A phenylalanine flanked by other nonpolar side chains marked the binding site on the target, odorant binding protein 28 from the sweet potato weevil, Cylas formicarius. An 83-residue helical minibinder was varied against this site in successive steps. All structures and binding outcomes were computed predictions, not measurements.

Target sequence: MFRILILCAAIATFSDCAYNKTEKLEVFFKDCQTKTGASQEDFEAIKQRRIPDTPEGLCMVECIFSKLKIFRDGKFNKNGMVLTFTPVLKGDMGKVKKLNEVATKCEKEVATKRNEKCQMVRTLIDCFSKYGNDLGLANQ

Starting binder sequence: NPSSSSSSEEEREAANSRFIAAFMAMIILLAYIVASGGNDEDVIEAVRAAIARLEEELEKDPDDEFIRELIEGLKELLEDLSQ

A model of the two together, with the target as the first chain:
Amino acid sequence: MFRILILCAAIATFSDCAYNKTEKLEVFFKDCQTKTGASQEDFEAIKQRRIPDTPEGLCMVECIFSKLKIFRDGKFNKNGMVLTFTPVLKGDMGKVKKLNEVATKCEKEVATKRNEKCQMVRTLIDCFSKYGNDLGLANQ
Amino acid sequence: NPSSSSSSEEEREAANSRFIAAFMAMIILLAYIVASGGNDEDVIEAVRAAIARLEEELEKDPDDEFIRELIEGLKELLEDLSQ
């Protein structure tokens, strides 16, 4: 409950419904956990904003990404990522265009790679991290 | 600092961890929004506000096909959420 209030100022406007929305979020994640066989430790890693190290945990993240249109048919969906991130970025054109630039570079870098045991998730996130300092998500 | 790659690598690894945490926080926020779906008026208003902001940007640069395609995609998303 209070974790949502602490994590993001943008979520602060939803504080009145945070408990019910937290339950829907739990159901959302548990659907992917069940489908992939990810352990509770994998699920906790995701809640703590980390990437799990196991194949089942990576597949849980891929399942989540598919629900968010970041993946489609086991492949990175660049246009889906940019589209779904745009409302969270509040249509800030500087950030949205930078997101599109990073996503385009990473689409090219992963184009020839296989998604064995959901490894594309890790490859893709490492790629975003390489170029993503320009996005201001982890602004320091 | 010694000009060692190990010190520069430690800074890069810390930045990588901070980026991953911020990125996953955005993923959790997006999951929250999607899990709330079309039954959450605030989600629909956020999509509408993003469209309005982009339409203002398009007026400043009418030849920007990226903005135009993004607006079209967001309108389709809004339609899907309203179902």

That phenylalanine, the target's Phe85, met the binder's first helix, while the second and third helices covered the target from Val82 to Asn100. Each step applied one or more swaps to the current lead, initially the starting design. Swapped residues belong to the binder, and the residues they touch belong to the target.

The first step was Phe19Gln/Ala46Phe/Arg53His. Phe19 had rested on Phe128, Ser129, Gly132, Leu137 and Ala138, Ala46 had grazed Pro87, and Arg53 had met Gly91 and Asp92. Introduced into the current lead, the swaps produced a large loss in predicted binding. No reliable pose emerged, so the contacts could not explain the loss.

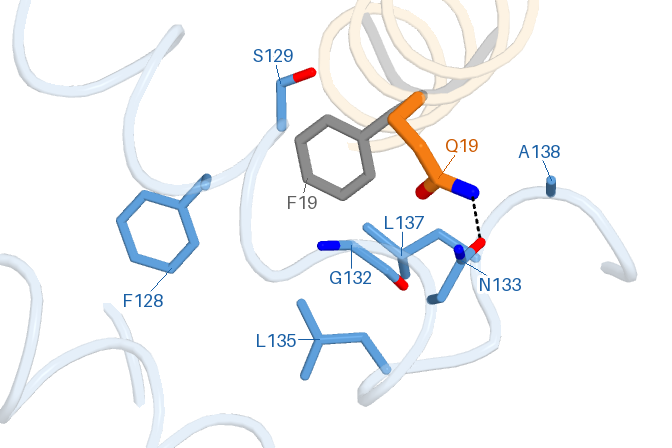
Phe19Gln near target Phe128, Ser129 and Leu137, with the old side chain gray, the new one orange and target residues blue. The close-ups each come from a single predicted structure, whose polar contacts are dashed; only those that persist from model to model count as bonds in the text.

Ala22Val/Leu54Phe replaced residues that had touched Leu137 and Met93, respectively. The pair likely disfavored complex formation. Val22 only brushed Ile11, Phe54 found no stable partner, and the salt bridge from binder Asp40 to Lys21 disappeared. Added bulk may have shifted the binder, though neither swap was tested alone.

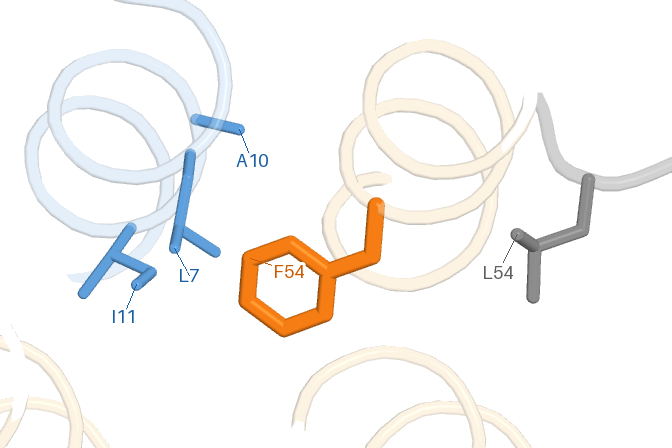
Leu54Phe with target Leu7, Ala10 and Ile11, the old binder superimposed on the new pose.

Phe23Trp/Leu70Phe enlarged two nonpolar residues. Phe23 had sat among Phe65, Met81, Phe85, Ile125 and Phe128, and Leu70 against Leu83 and Thr86. The predicted outcome was a strongly destabilized complex. The binder could not be placed with confidence, perhaps because one or both rings were too large for their sites.

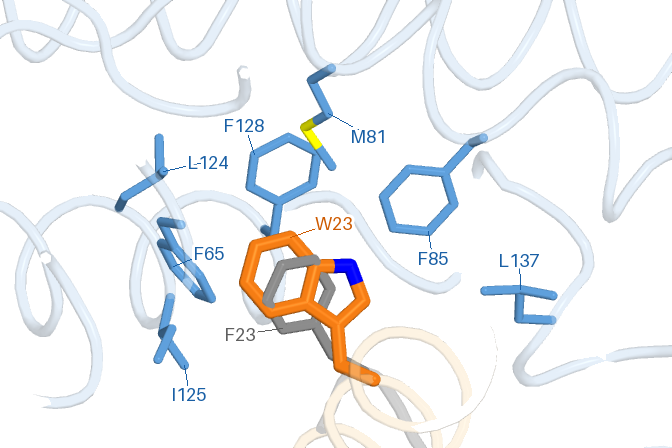
Phe23Trp among target Phe65, Met81, Phe85, Ile125 and Phe128.

Phe19Tyr/Ile67Phe/Leu74Met altered the contacts of Phe19 around Phe128, Ile67 with Met93, and Leu74 with Leu83, Thr86 and Pro87. Against the target, this variant was predicted to perform far worse than the current lead. Tyr19 hydrogen-bonded to Asn133 but left Phe128 and Leu137. Phe67 reached Val96 and Lys97 as binder Phe66 lost Met93, and Met74 kept the old partners. Disturbed packing at either ring could have been responsible.

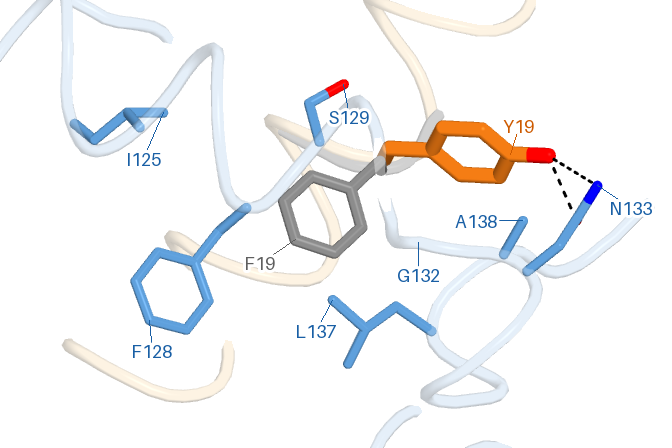
Phe19Tyr near target Phe128, Asn133 and Leu137.

In Asn16Gln/Ala22Gln/Ala25Ser, the outgoing Asn16 had hydrogen-bonded to Ser129, Ala22 had touched Leu137, and Ala25 had touched Arg49. The variant was predicted to bind more tightly and became the current lead. Gln22 lay against Ala138, while Gln16 and Ser25 made only faint contacts. Binder Phe19 gained Leu135 and binder Ile28 gained Arg49. Polar side chains may have suited these edges of the site, but no single swap could be credited.

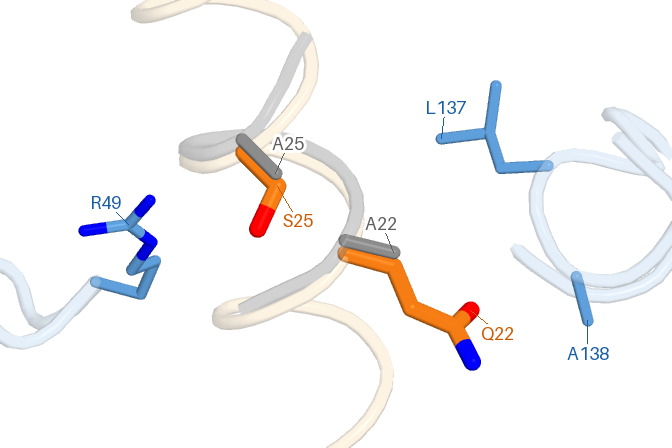
Ala22Gln and Ala25Ser with target Arg49, Leu137 and Ala138.

Leu30Ala shortened a side chain that had pressed on Leu68, Phe85 and Val88. On its own, it produced a large gain in predicted binding and was carried forward. Ala30 still touched Leu68 and Phe85, and binder Met26 now reached Leu89 and Leu137, although binder Phe23 lost Phe85. Leucine had probably crowded this spot, and alanine, which also favors helices, may have let the first helix settle better.

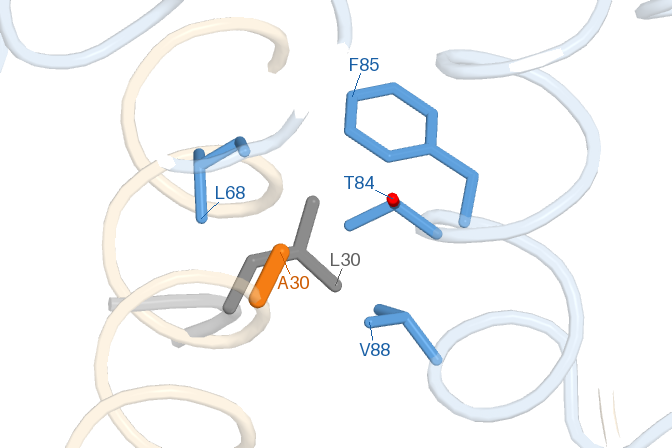
Leu30Ala facing target Leu68, Thr84, Phe85 and Val88.

Phe23Leu/Ile28Leu/Ala50Glu came next. Phe23 had contacted Met81, Ile125 and Phe128, Ile28 had met Arg49, and Ala50 had skimmed Thr86, Pro87, Lys90 and Gly91. The combination likely disfavored complex formation strongly. No dependable pose was obtained. Removal of the aromatic ring and burial of a new charge were both plausible causes.

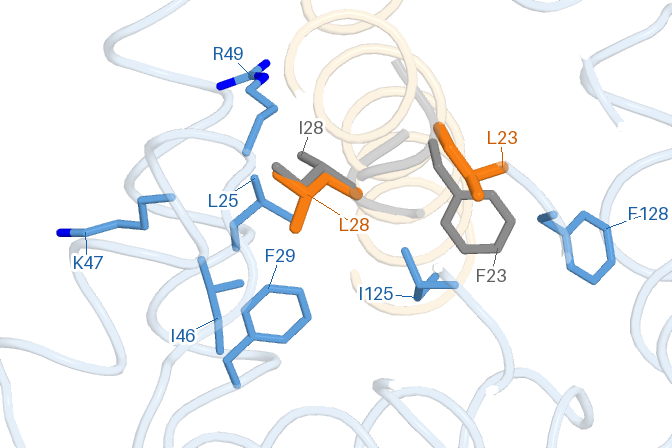
Ile28Leu and Phe23Leu with target Arg49, Ile125 and Phe128.

For Ile27Trp/Gly73Arg, the original Ile27 had lain against Phe65, Leu68 and Phe85, while Gly73 had scarcely reached Leu83. The predicted stability of the complex was essentially unchanged. Trp27 left Leu68 and extended to Phe29, Ile46, Val61 and Ile64, and Arg73 stayed peripheral. The target apparently had room for a large ring here, but filling it brought no net benefit in this pairing.

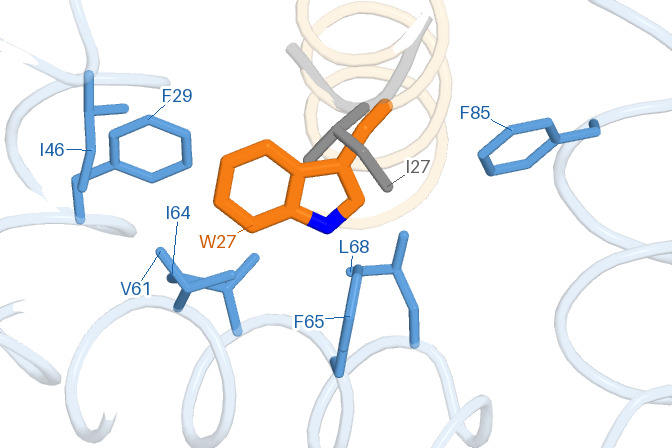
Ile27Trp among target Phe29, Ile46, Val61, Phe65 and Phe85.

Ile27Leu/Tyr32Phe/Glu57Asn changed the same Ile27, together with Tyr32 on Lys21 and Glu57 on Met93. This variant was modelled as performing on par with the current lead. All three positions kept their partners, and Leu27 added Ile64. Neither the tyrosine hydroxyl nor the glutamate charge appeared essential.

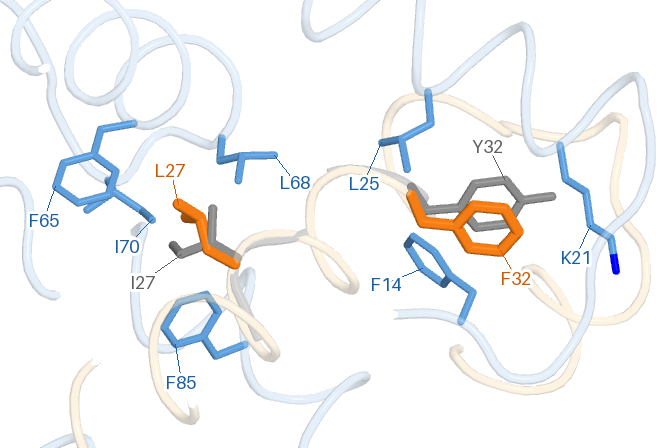
Ile27Leu and Tyr32Phe with target Lys21, Phe65, Leu68 and Phe85.

Leu70Ser put a small polar residue where leucine had covered Leu83 and Thr86. Predicted binding was far looser than that of the current lead. Ser70 hardly reached Leu83, and binder Arg53 lost its hydrogen bond to the Lys90 backbone. This isolated swap suggested that the third helix needed a well-fitted nonpolar side chain here to hold it against the target.

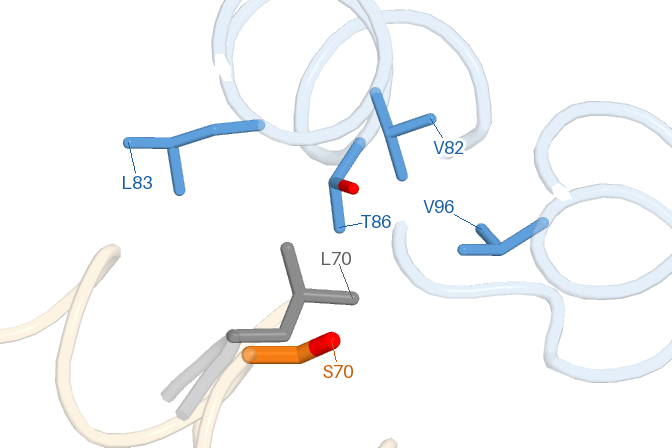
Leu70Ser opposite target Leu83 and Thr86.

Phe19Trp/Asp42Val/Leu70Val replaced Phe19 on Phe128, Ser129, Gly132 and Leu137, Asp42 in faint contact with Leu7, and Leu70 on Leu83 and Thr86. Together the swaps produced a loss in predicted binding. Trp19 gained Asn133 and Ala138 but lost Gly132 and Leu137, Val42 had no lasting contact, and Val70 kept only Thr86. Binder Gln22 and Met26 also left Leu137. Poorer coverage of Leu83, Leu137 or both may have accounted for the result.

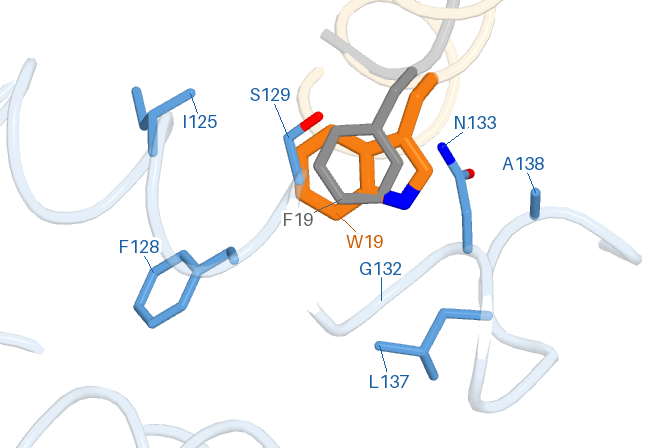
Phe19Trp near target Phe128, Asn133, Leu137 and Ala138.

Ala31Arg exchanged a methyl group that had faced the rings of Phe28 and Phe29. It likely disfavored complex formation by a wide margin. Arg31 touched Leu25, Phe28 and Leu68 but formed no salt bridge, while binder Ala30 lost Leu68 and binder Ala35 lost Phe28. A long, charged side chain was probably ill suited to this close, nonpolar junction.

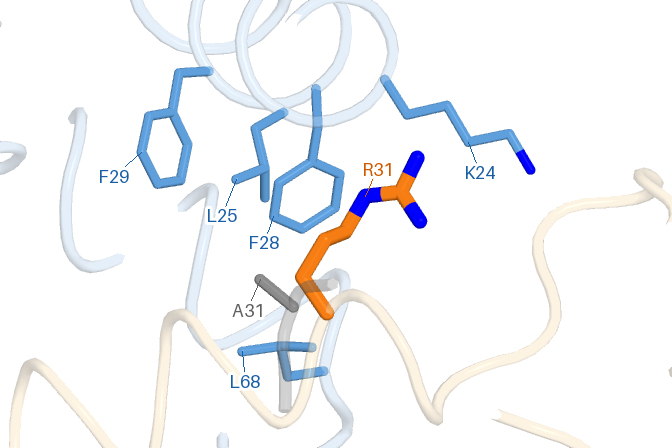
Ala31Arg beside target Leu25, Phe28, Phe29 and Leu68.

Met24Tyr replaced a flexible side chain that had spanned Arg49 and Ile51. The computed outcome was a less stable complex. Tyr24 retained only Arg49, and binder Phe23 lost Ile125 while regaining Phe85. The rigid ring seemed less able than methionine to follow this target loop.

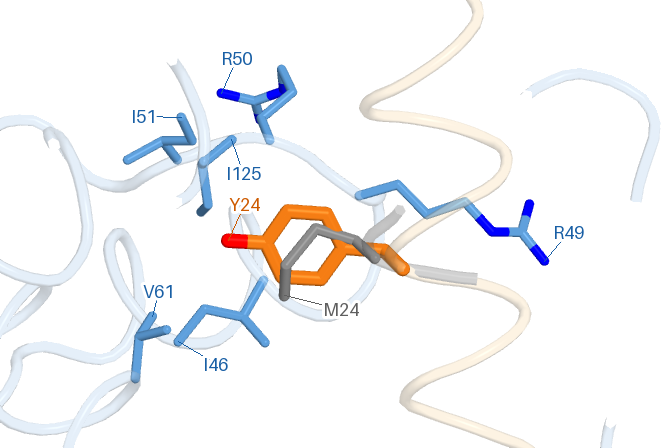
Met24Tyr near target Arg49, Ile51 and Ile125.

In Ile27Val/Val34Phe, Ile27 had touched Phe65, Leu68 and Phe85, and Val34 only Leu68. The variant was predicted to outperform the current lead and took its place. Val27 kept Phe65 and Phe85, Phe34 spread across Phe28, Leu68, Lys69 and Thr84, and binder Phe23 recovered Phe85. The broader packing of Phe34 offered a plausible explanation, although its contribution was not separated from that of Val27.

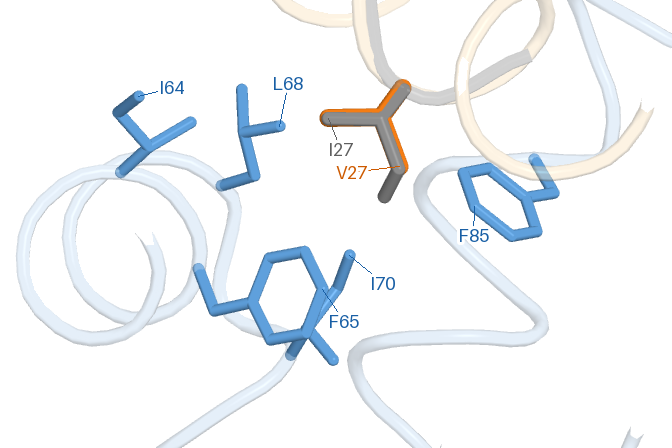
Ile27Val with target Phe65, Leu68 and Phe85.

Phe19Ile removed the ring that now contacted Phe128, Ser129, Gly132, Leu135 and Leu137. Predicted binding was indistinguishable from that of the current lead. Ile19 kept only Ser129 and Gly132, but binder Ile20 gained Ser129 and binder Phe23 gained Phe65. These neighbors may have compensated, and an aromatic ring appeared dispensable here.

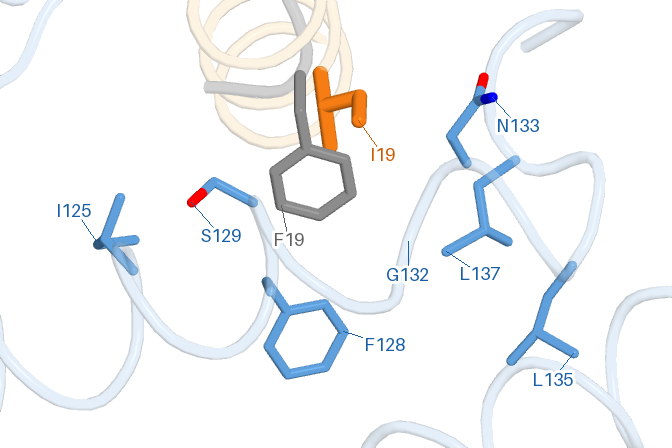
Phe19Ile near target Phe128, Ser129, Gly132 and Leu137.

Phe19Ile/Ser36Asn removed the same ring contacts and also changed Ser36, which had grazed Lys24. The pair produced no net change in predicted binding. Ile19 behaved as before, Asn36 rested on Lys24, and binder Gln22 hydrogen-bonded to the Leu137 backbone. These additions at the margin apparently counted for little.

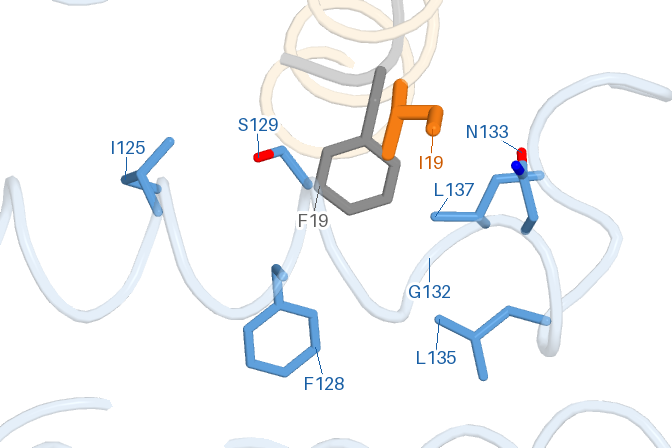
Phe19Ile, in the paired variant, near target Ser129, Gly132 and Leu137.

Asp42Glu lengthened an acidic residue that formed a salt bridge with Lys21 in the current lead. It likely left complex formation unaffected. Glu42 kept the bridge, suggesting that the flexible lysine could accommodate either length.

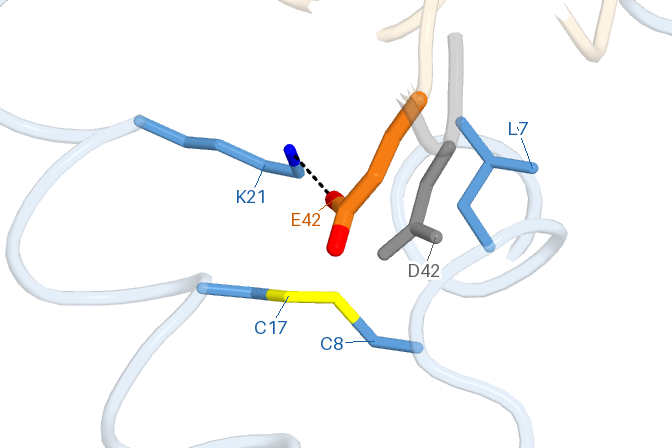
Asp42Glu beside target Lys21.

Ser36Asn was then tested alone, again replacing the light contact of serine with Lys24. The complex was predicted to be about as stable as before. Asn36 lay more fully against Lys24, but this probably exposed contact seemed to add little, consistent with the paired variant.

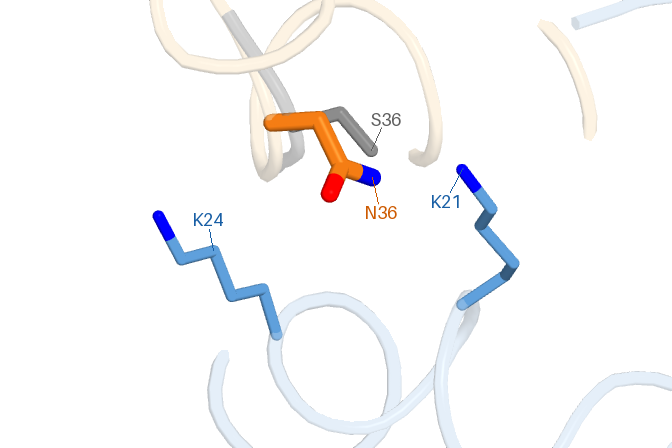
Ser36Asn near target Lys21 and Lys24.

The best design overall carried Asn16Gln/Ala22Gln/Ala25Ser/Ile27Val/Leu30Ala/Val34Phe, all in the first helix. It was predicted to bind far better than the starting design, through a confidently modelled interface.

Final binder sequence: NPSSSSSSEEEREAAQSRFIAQFMSMVILAAYIFASGGNDEDVIEAVRAAIARLEEELEKDPDDEFIRELIEGLKELLEDLSQ

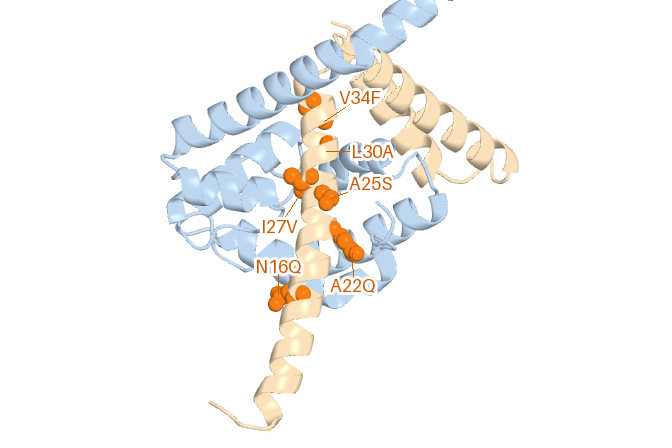
The final complex, with the target pale blue, the binder pale orange and side chains that differ from the start as orange spheres.

The predictions favored a nonpolar first helix with side chains sized to the target surface. Alanine suited binder position 30, against Leu68 and Phe85, and position 31, against Phe28 and Phe29. Larger residues lay on either side: Phe23 among Met81, Phe85, Ile125 and Phe128, Met24 on Arg49 and Ile51, Met26 on Val88, Leu89 and Leu137, and Phe34 across Phe28 and Leu68. Position 27 accepted nonpolar residues from valine to tryptophan, and position 19 accepted phenylalanine or isoleucine. On the third helix, the predictions favored leucine at position 70, covering Leu83 and Thr86.

Polar binder residues lined the edges of the best design, with Gln16 hydrogen-bonded to Asp126, Ser25 to Arg49, and salt bridges from Asp40 and Asp42 to Lys21 and from Arg53 to Asp92 and Asp64 to Lys97. Conservative swaps at positions 36 and 42 made no predicted difference. The clearest choices to avoid, on these predictions, were leucine at 30, arginine at 31, tyrosine at 24 and serine at 70. Replacing Phe23, or placing glutamine, tyrosine or tryptophan at 19, also accompanied predicted losses, though only in combination with other swaps.